The target is DNA polymerase III subunit theta from Enterobacterales.

Target sequence: MSHNIAARSKEERDKVNVDLAASGVAYKERLNMPVIAFEVQNQQPTHLQEYFVERLQFYRSVSAKYPKGADPIYAKKEDSK

Starting minibinder, 83 residues: SLREIALRLLEIAAEDGGMSEEDFEYLREIIENAKSDEMLLMVAMYLIGEYEDEIEERKGEEGIKEIISIMDEFMEEYLAENQ

Modelled complex:
């Protein structure tokens, strides 16, 4: 017998999980860390894979707005002043 | 610790970013039960991306600089523990 009837709660949590995965991919790409966006997309629930693609584009856009203090893509050098 | 830094980001998003109580409880549970530093990284990045606009509206560039500073602290510790 199940008391868990919160299908909305599960779907809301699944969306948070998708957002977490998308943000992780976007920032790993920005940091030149190994990641394959398609493999992460494929791990998401089928009905949320389009949502993942939209959120990935969003987080990629957000990370590009940090040109100054968070430009790890270019790897800061200590001898640069 | 990484968990403590992530909790600091969560508190800022909750107070300055307009986070719902349901999302706060779920994200706190995720941080408290995280099995890997990568999960904490993903939460930290999510918090910044999702709540940055509202934090900027309420706190301006000072709020954004504070979040970036906390994230820099997170990344230093993360890289030291995960090389």
């Amino acid at each position: 017998m199940s008391h868990n009837i919160a299908a909305r709660s599960k779907e809301e949590r699944d969306k948070v999980n998708v957002d977490l995965a998308a943000s992780g991919v976007a920032y790993k790409e920005r940091l030149n860390m190994p990641v394959i966006a398609f493999e992460v997309q494929n791990q998401q629930p089928t009905h949320l894979q389009e949502y993942f693609v939209e959120r990935l584009q969003f987080y990629r856009s957000v990370s590009a707005k940090y040109p100054k203090g968070a430009d790890p893509i270019y790897a800061k050098k200590e001898d640069s002043k | 610790s990484l968990r403590e830094i992530a909790l600091r980001l969560l508190e800022i998003a909750a107070e300055d970013g307009g986070m719902s109580e349901e999302d706060f409880e779920y994200l706190r549970e995720i941080i408290e039960n995280a099995k890997s530093d990568e999960m904490l990284l993903m939460v930290a990045m999510y918090l910044i991306g999702e709540y940055e606009d509202e934090i900027e509206e309420r706190k301006g560039e000072e709020g954004i600089k504070e979040i970036i500073s906390i994230m820099d602290e997170f990344m230093e510790e993360y890289l030291a523990e995960n090389q």

No experiments stand behind the structures or binding outcomes here; all are computed predictions.

## Mutant 1: Y26W + M45D

In the starting binder, Y26 on helix 2 lay against target R13 and V16 and hydrogen-bonded to N17, while M45 on helix 3 touched target Y27. With both swaps, predicted binding dropped sharply. No reliable pose emerged, so neither the bulkier ring nor the new charge could be singled out.

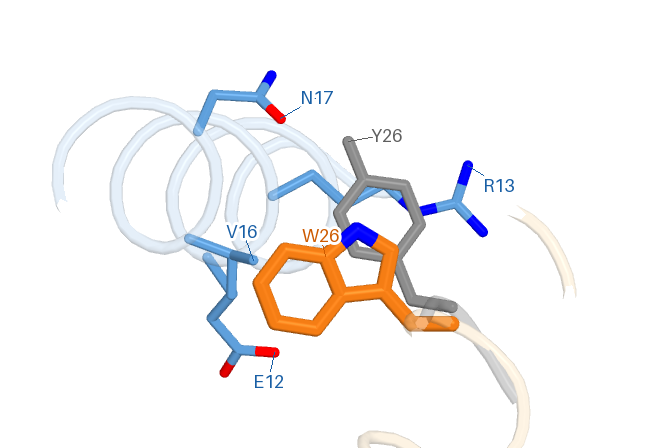
Y26W laid onto the earlier pose near target E12, R13, V16 and N17, with the old side chain gray, the new one orange and target residues blue. In every panel, a dashed line is a polar contact in that particular model; some don't hold up in repeat predictions, and the text doesn't count them.

## Mutant 2: E52D

Binder E52, on helix 3, rested against target Y66 and hydrogen-bonded to it. For E52D, modelled binding was lower than the starting design's, and the pose was uncertain. Aspartate is one carbon shorter, so it may have lacked the reach.

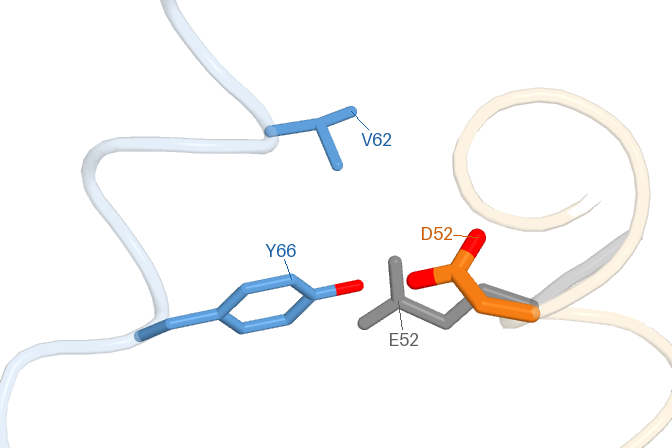
E52D laid onto the earlier pose, with target V62 and Y66.

## Mutant 3: L41M + M45F

On binder helix 3, L41 had no consistent partner and M45 touched target Y27. Predicted binding improved over the start, making this pair the running best. M41 now met target Y27, and F45 nestled among target S23, Y27, S63 and Y66. An aromatic ring plausibly suited this tyrosine-lined patch, though the swaps arrived together.

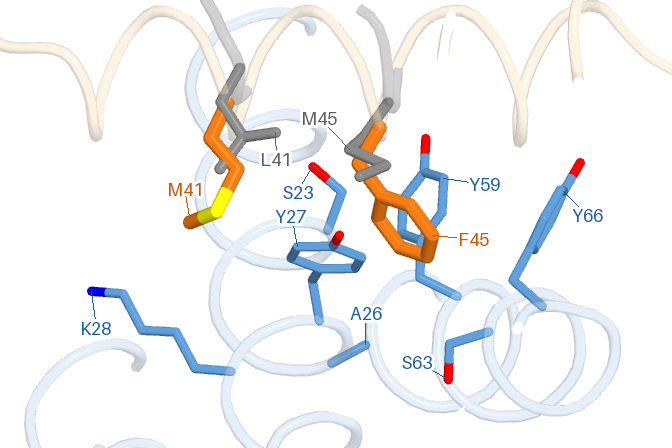
L41M + M45F with target S23, A26, Y27, K28, Y59, S63 and Y66.

## Mutant 4: M41G

This swap removed the binder side chain that had just reached target Y27. The computed outcome was essentially no change, and M41 stayed. Glycine only grazed that tyrosine, hinting that the previous gain owed more to F45.

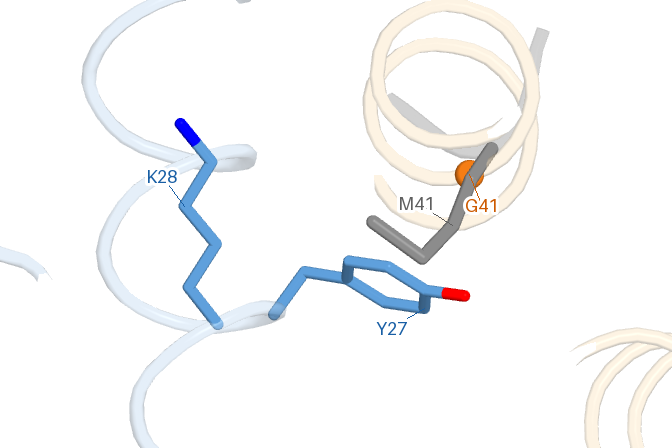
M41G with target Y27 and K28.

## Mutant 5: Y26T + F45M

Two binder rings were replaced: Y26, which covered target R13, V16 and N17, and F45, which sat in the tyrosine-lined patch. Modelled binding fell far below the running best, leaving no dependable pose. Lost aromatic surface was a likely cause, but each swap's share was unknown.

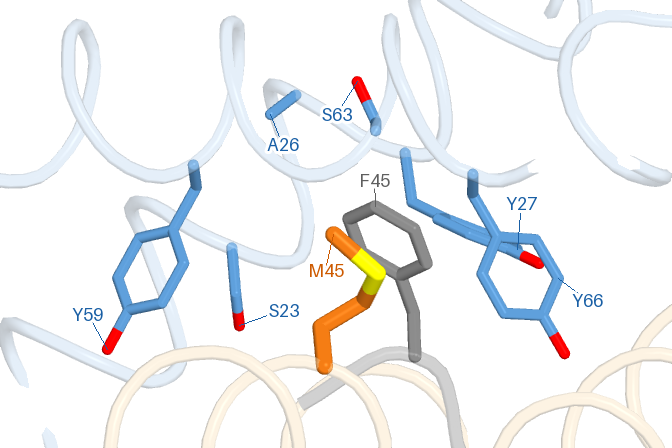
F45M with target S23, A26, Y27, Y59, S63 and Y66.

## Mutant 6: Y26D

Here binder Y26, the hydrogen-bond partner of target N17, changed alone. Predicted binding was lower. D26 found no lasting contact and the binder shifted, suggesting that a short acid could not replace tyrosine's broad ring and hydroxyl.

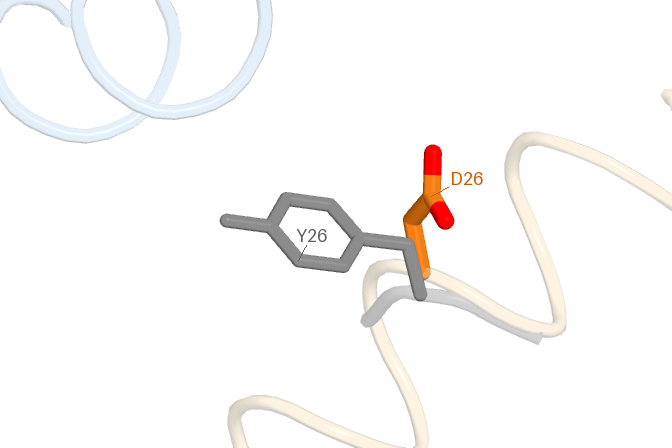
Y26D, with the old binder laid onto the new pose.

## Mutant 7: K65A + I68L

On binder helix 4, K65 had no regular contact and I68 just brushed target Y66. Computed binding held steady versus the running best, so neither swap was kept. L68 settled against target Y66 while binder M41 left target Y27, perhaps an even trade.

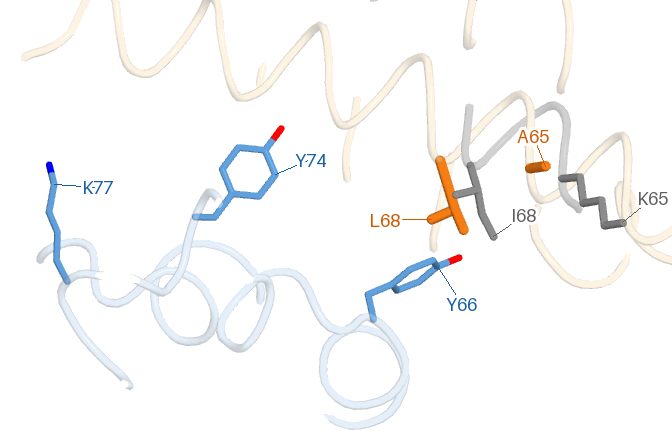
K65A + I68L with target Y66, Y74 and K77.

## Mutant 8: I48H + D72T

Binder I48, on helix 3, leaned on target Y66; D72, on helix 4, had no stable partner. The prediction was no real change, and the pair was set aside. H48 touched target V62 and Y66, hydrogen-bonding to the latter, but lost packing at target V16 and Y59 may have offset that.

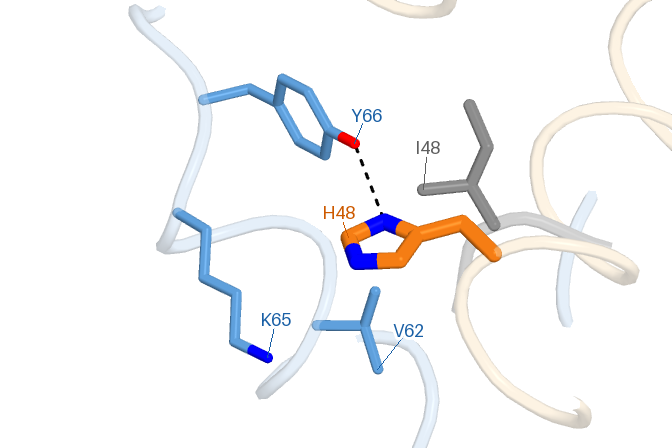
I48H with target V62, K65 and Y66.

## Mutant 9: L27Q

L27, on binder helix 2, sat against target V16. With glutamine there, predicted binding dropped. Q27 only skimmed target V16 and L20, hydrophobic residues that probably offered little to a polar amide.

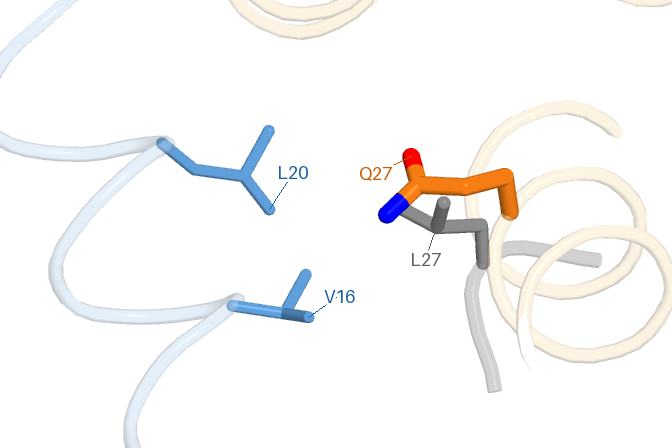
L27Q with target V16 and L20.

## Mutant 10: D23R

D23, on binder helix 2, held a negative charge close to another, target E12. For D23R, modelled binding was much lower. Reversing the charge might have been expected to make a salt bridge, and without a trustworthy pose, the contacts could not explain the loss.

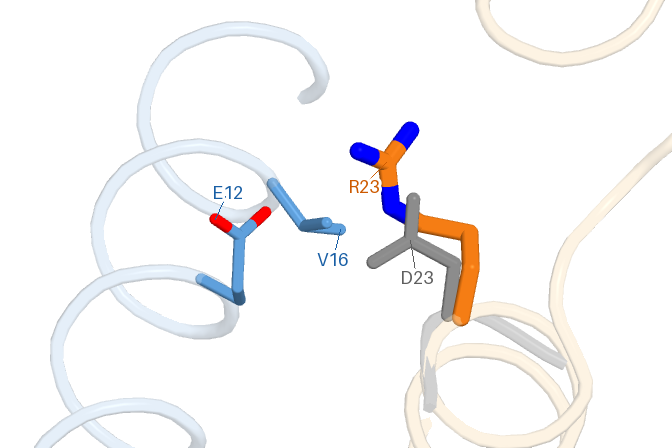
D23R laid onto the earlier pose, with target E12 and V16.

## Mutant 11: M41L + E50Y

Binder M41 touched target Y27. Farther along helix 3, E50 formed a salt bridge with target R55 and a hydrogen bond with Y59, but sat near the target's acidic D19. Predicted binding stayed about level, and the running best stood. L41 kept the contact with target Y27, and Y50 lay against target D19. New packing and less repulsion may have balanced the lost polar bonds.

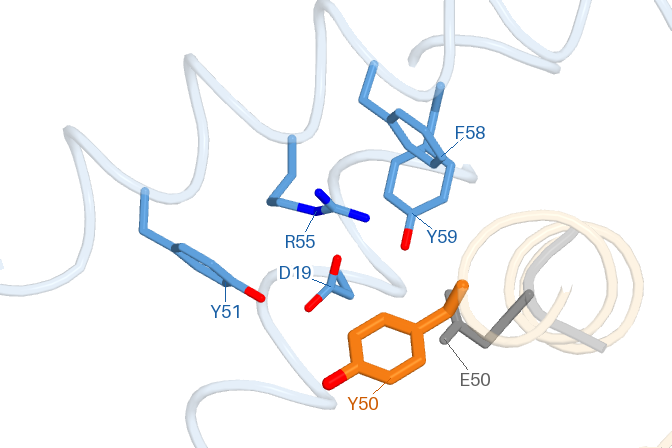
E50Y with target D19, Y51, R55, F58 and Y59.

## Mutant 12: V43I + F45D

On binder helix 3, V43 contacted target L20, and F45 occupied the patch around target Y27 and Y66. The computed outcome was a steep decline, with no credible pose. Both mutants carrying D45 fared badly, consistent with a cost for burying charge, although each included a second swap.

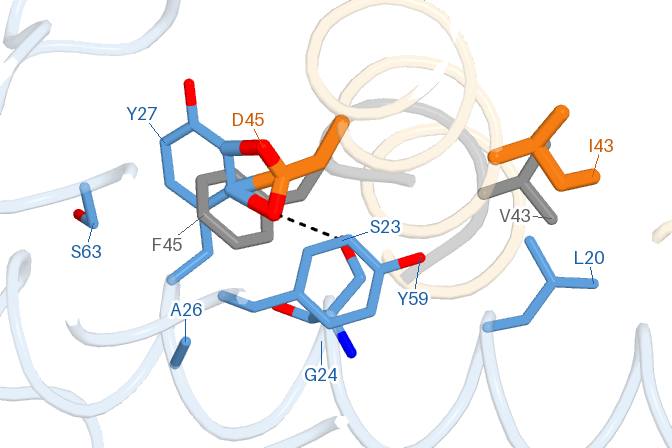
V43I + F45D with target L20, S23, G24, A26, Y27, Y59 and S63.

## Mutant 13: D23M

Binder D23, still beside target E12, became methionine. Predicted binding rose sharply, and the swap joined the running best. M23 reached target V16 and the pose shifted: binder F45 gained target V62, while binder I64 and K65 met target Y66 as I48 left it. Since arginine had also removed the acid, the benefit probably depended on putting an uncharged, hydrophobic side chain beside the valine.

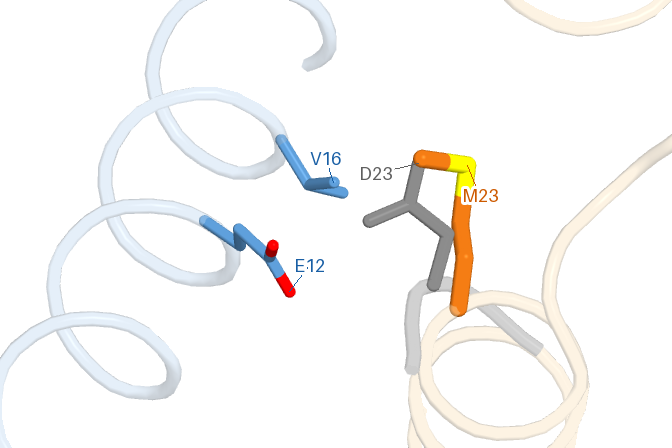
D23M with target E12 and V16.

## Mutant 14: E62L + I68W

On binder helix 4, E62 grazed target P72 and I68 now rested on target Y66. For this pair, computed binding was lower. L62 had no persistent contact, while W68 spread across target Y27, R30 and Y66. That wider contact did not explain the decline.

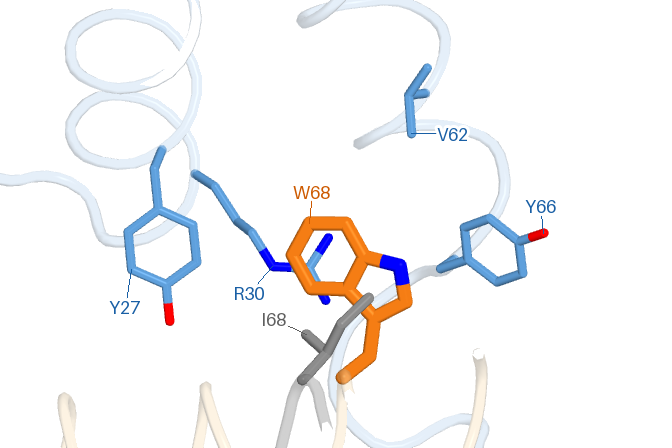
I68W with target Y27, R30, V62 and Y66.

## Mutant 15: K65R + E76K

Also on helix 4, binder K65 touched target Y66 and P72, and E76 made a salt bridge with target K68. Predicted binding improved over the running best, and both swaps were kept. R65 stayed against target Y66 and hydrogen-bonded to the backbone of the target's own K65. Binder K76 gave up the salt bridge and lay against target Y74. Long basic side chains often sit well on aromatic rings, so either swap could have helped.

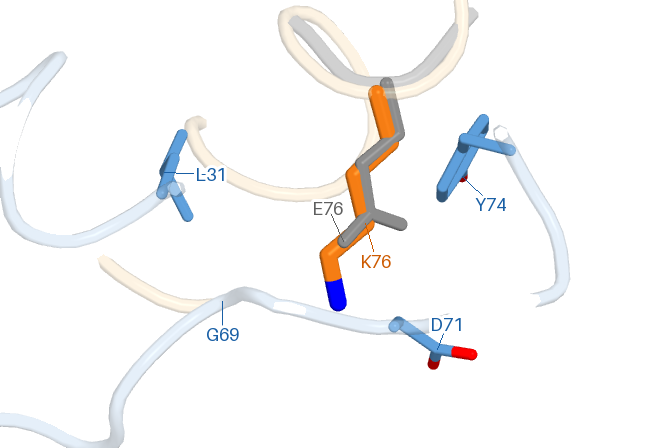
E76K with target L31, G69, D71 and Y74, the old binder laid onto the new pose.

## Mutant 16: E22D

E22, on binder helix 2, touched and hydrogen-bonded to target S9, close to target E12. The modelled outcome was no appreciable change, so E22 remained. D22 lost the serine contact and still sat near the like charge, suggesting that the hydrogen bond contributed little.

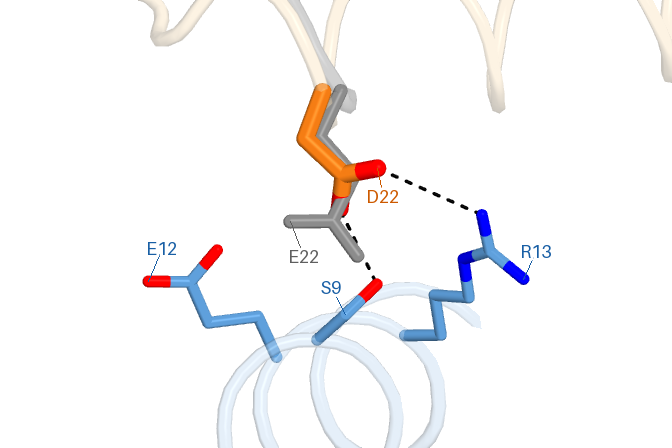
E22D with target S9, E12 and R13.

## What the predictions favor

The overall best was mutant 15, carrying D23M + L41M + M45F + K65R + E76K. It had a confidently modelled interface and was predicted to bind far better than the start.

Final sequence: SLREIALRLLEIAAEDGGMSEEMFEYLREIIENAKSDEMLMMVAFYLIGEYEDEIEERKGEEGIREIISIMDEFMKEYLAENQ

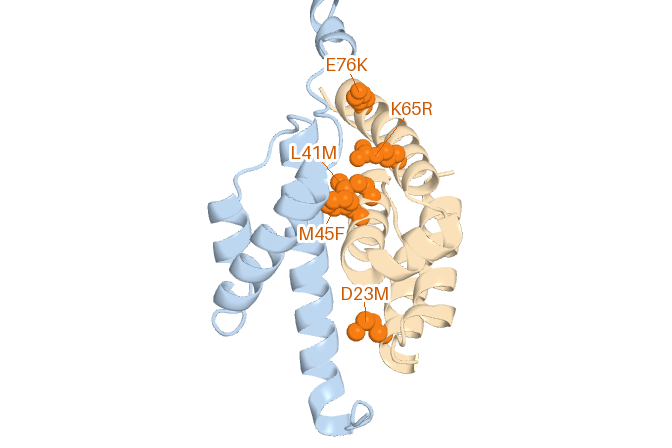
The final complex, with the target pale blue, the binder pale orange and side chains that differ from the start as orange spheres.

On binder helix 2, the predictions favor a hydrophobic cluster around target V16: methionine at 23, leucine at 27, and tyrosine at 26, which also hydrogen-bonds to target N17.

On helix 3, they favor an aromatic F45 among target S23, Y27, V62 and S63. Binder M42, V43 and Y46 cover target L20, and E38 pairs with target K28, though none of these was tested alone. Position 41 is forgiving, and 48 and 50 appear so too.

On helix 4, they favor I64, R65 and I68 around target Y66, with K76 on target Y74; the two basic residues are supported only as a pair. Binder D72 forms a salt bridge with target R30, and the hydrophobic M75 and L79 cover target M33.

The predictions argue against aspartate or arginine at binder position 23, aspartate at 26 or 52, and glutamine at 27. Aspartate at 45 and tryptophan at 68 are also suspect, though seen only alongside other swaps.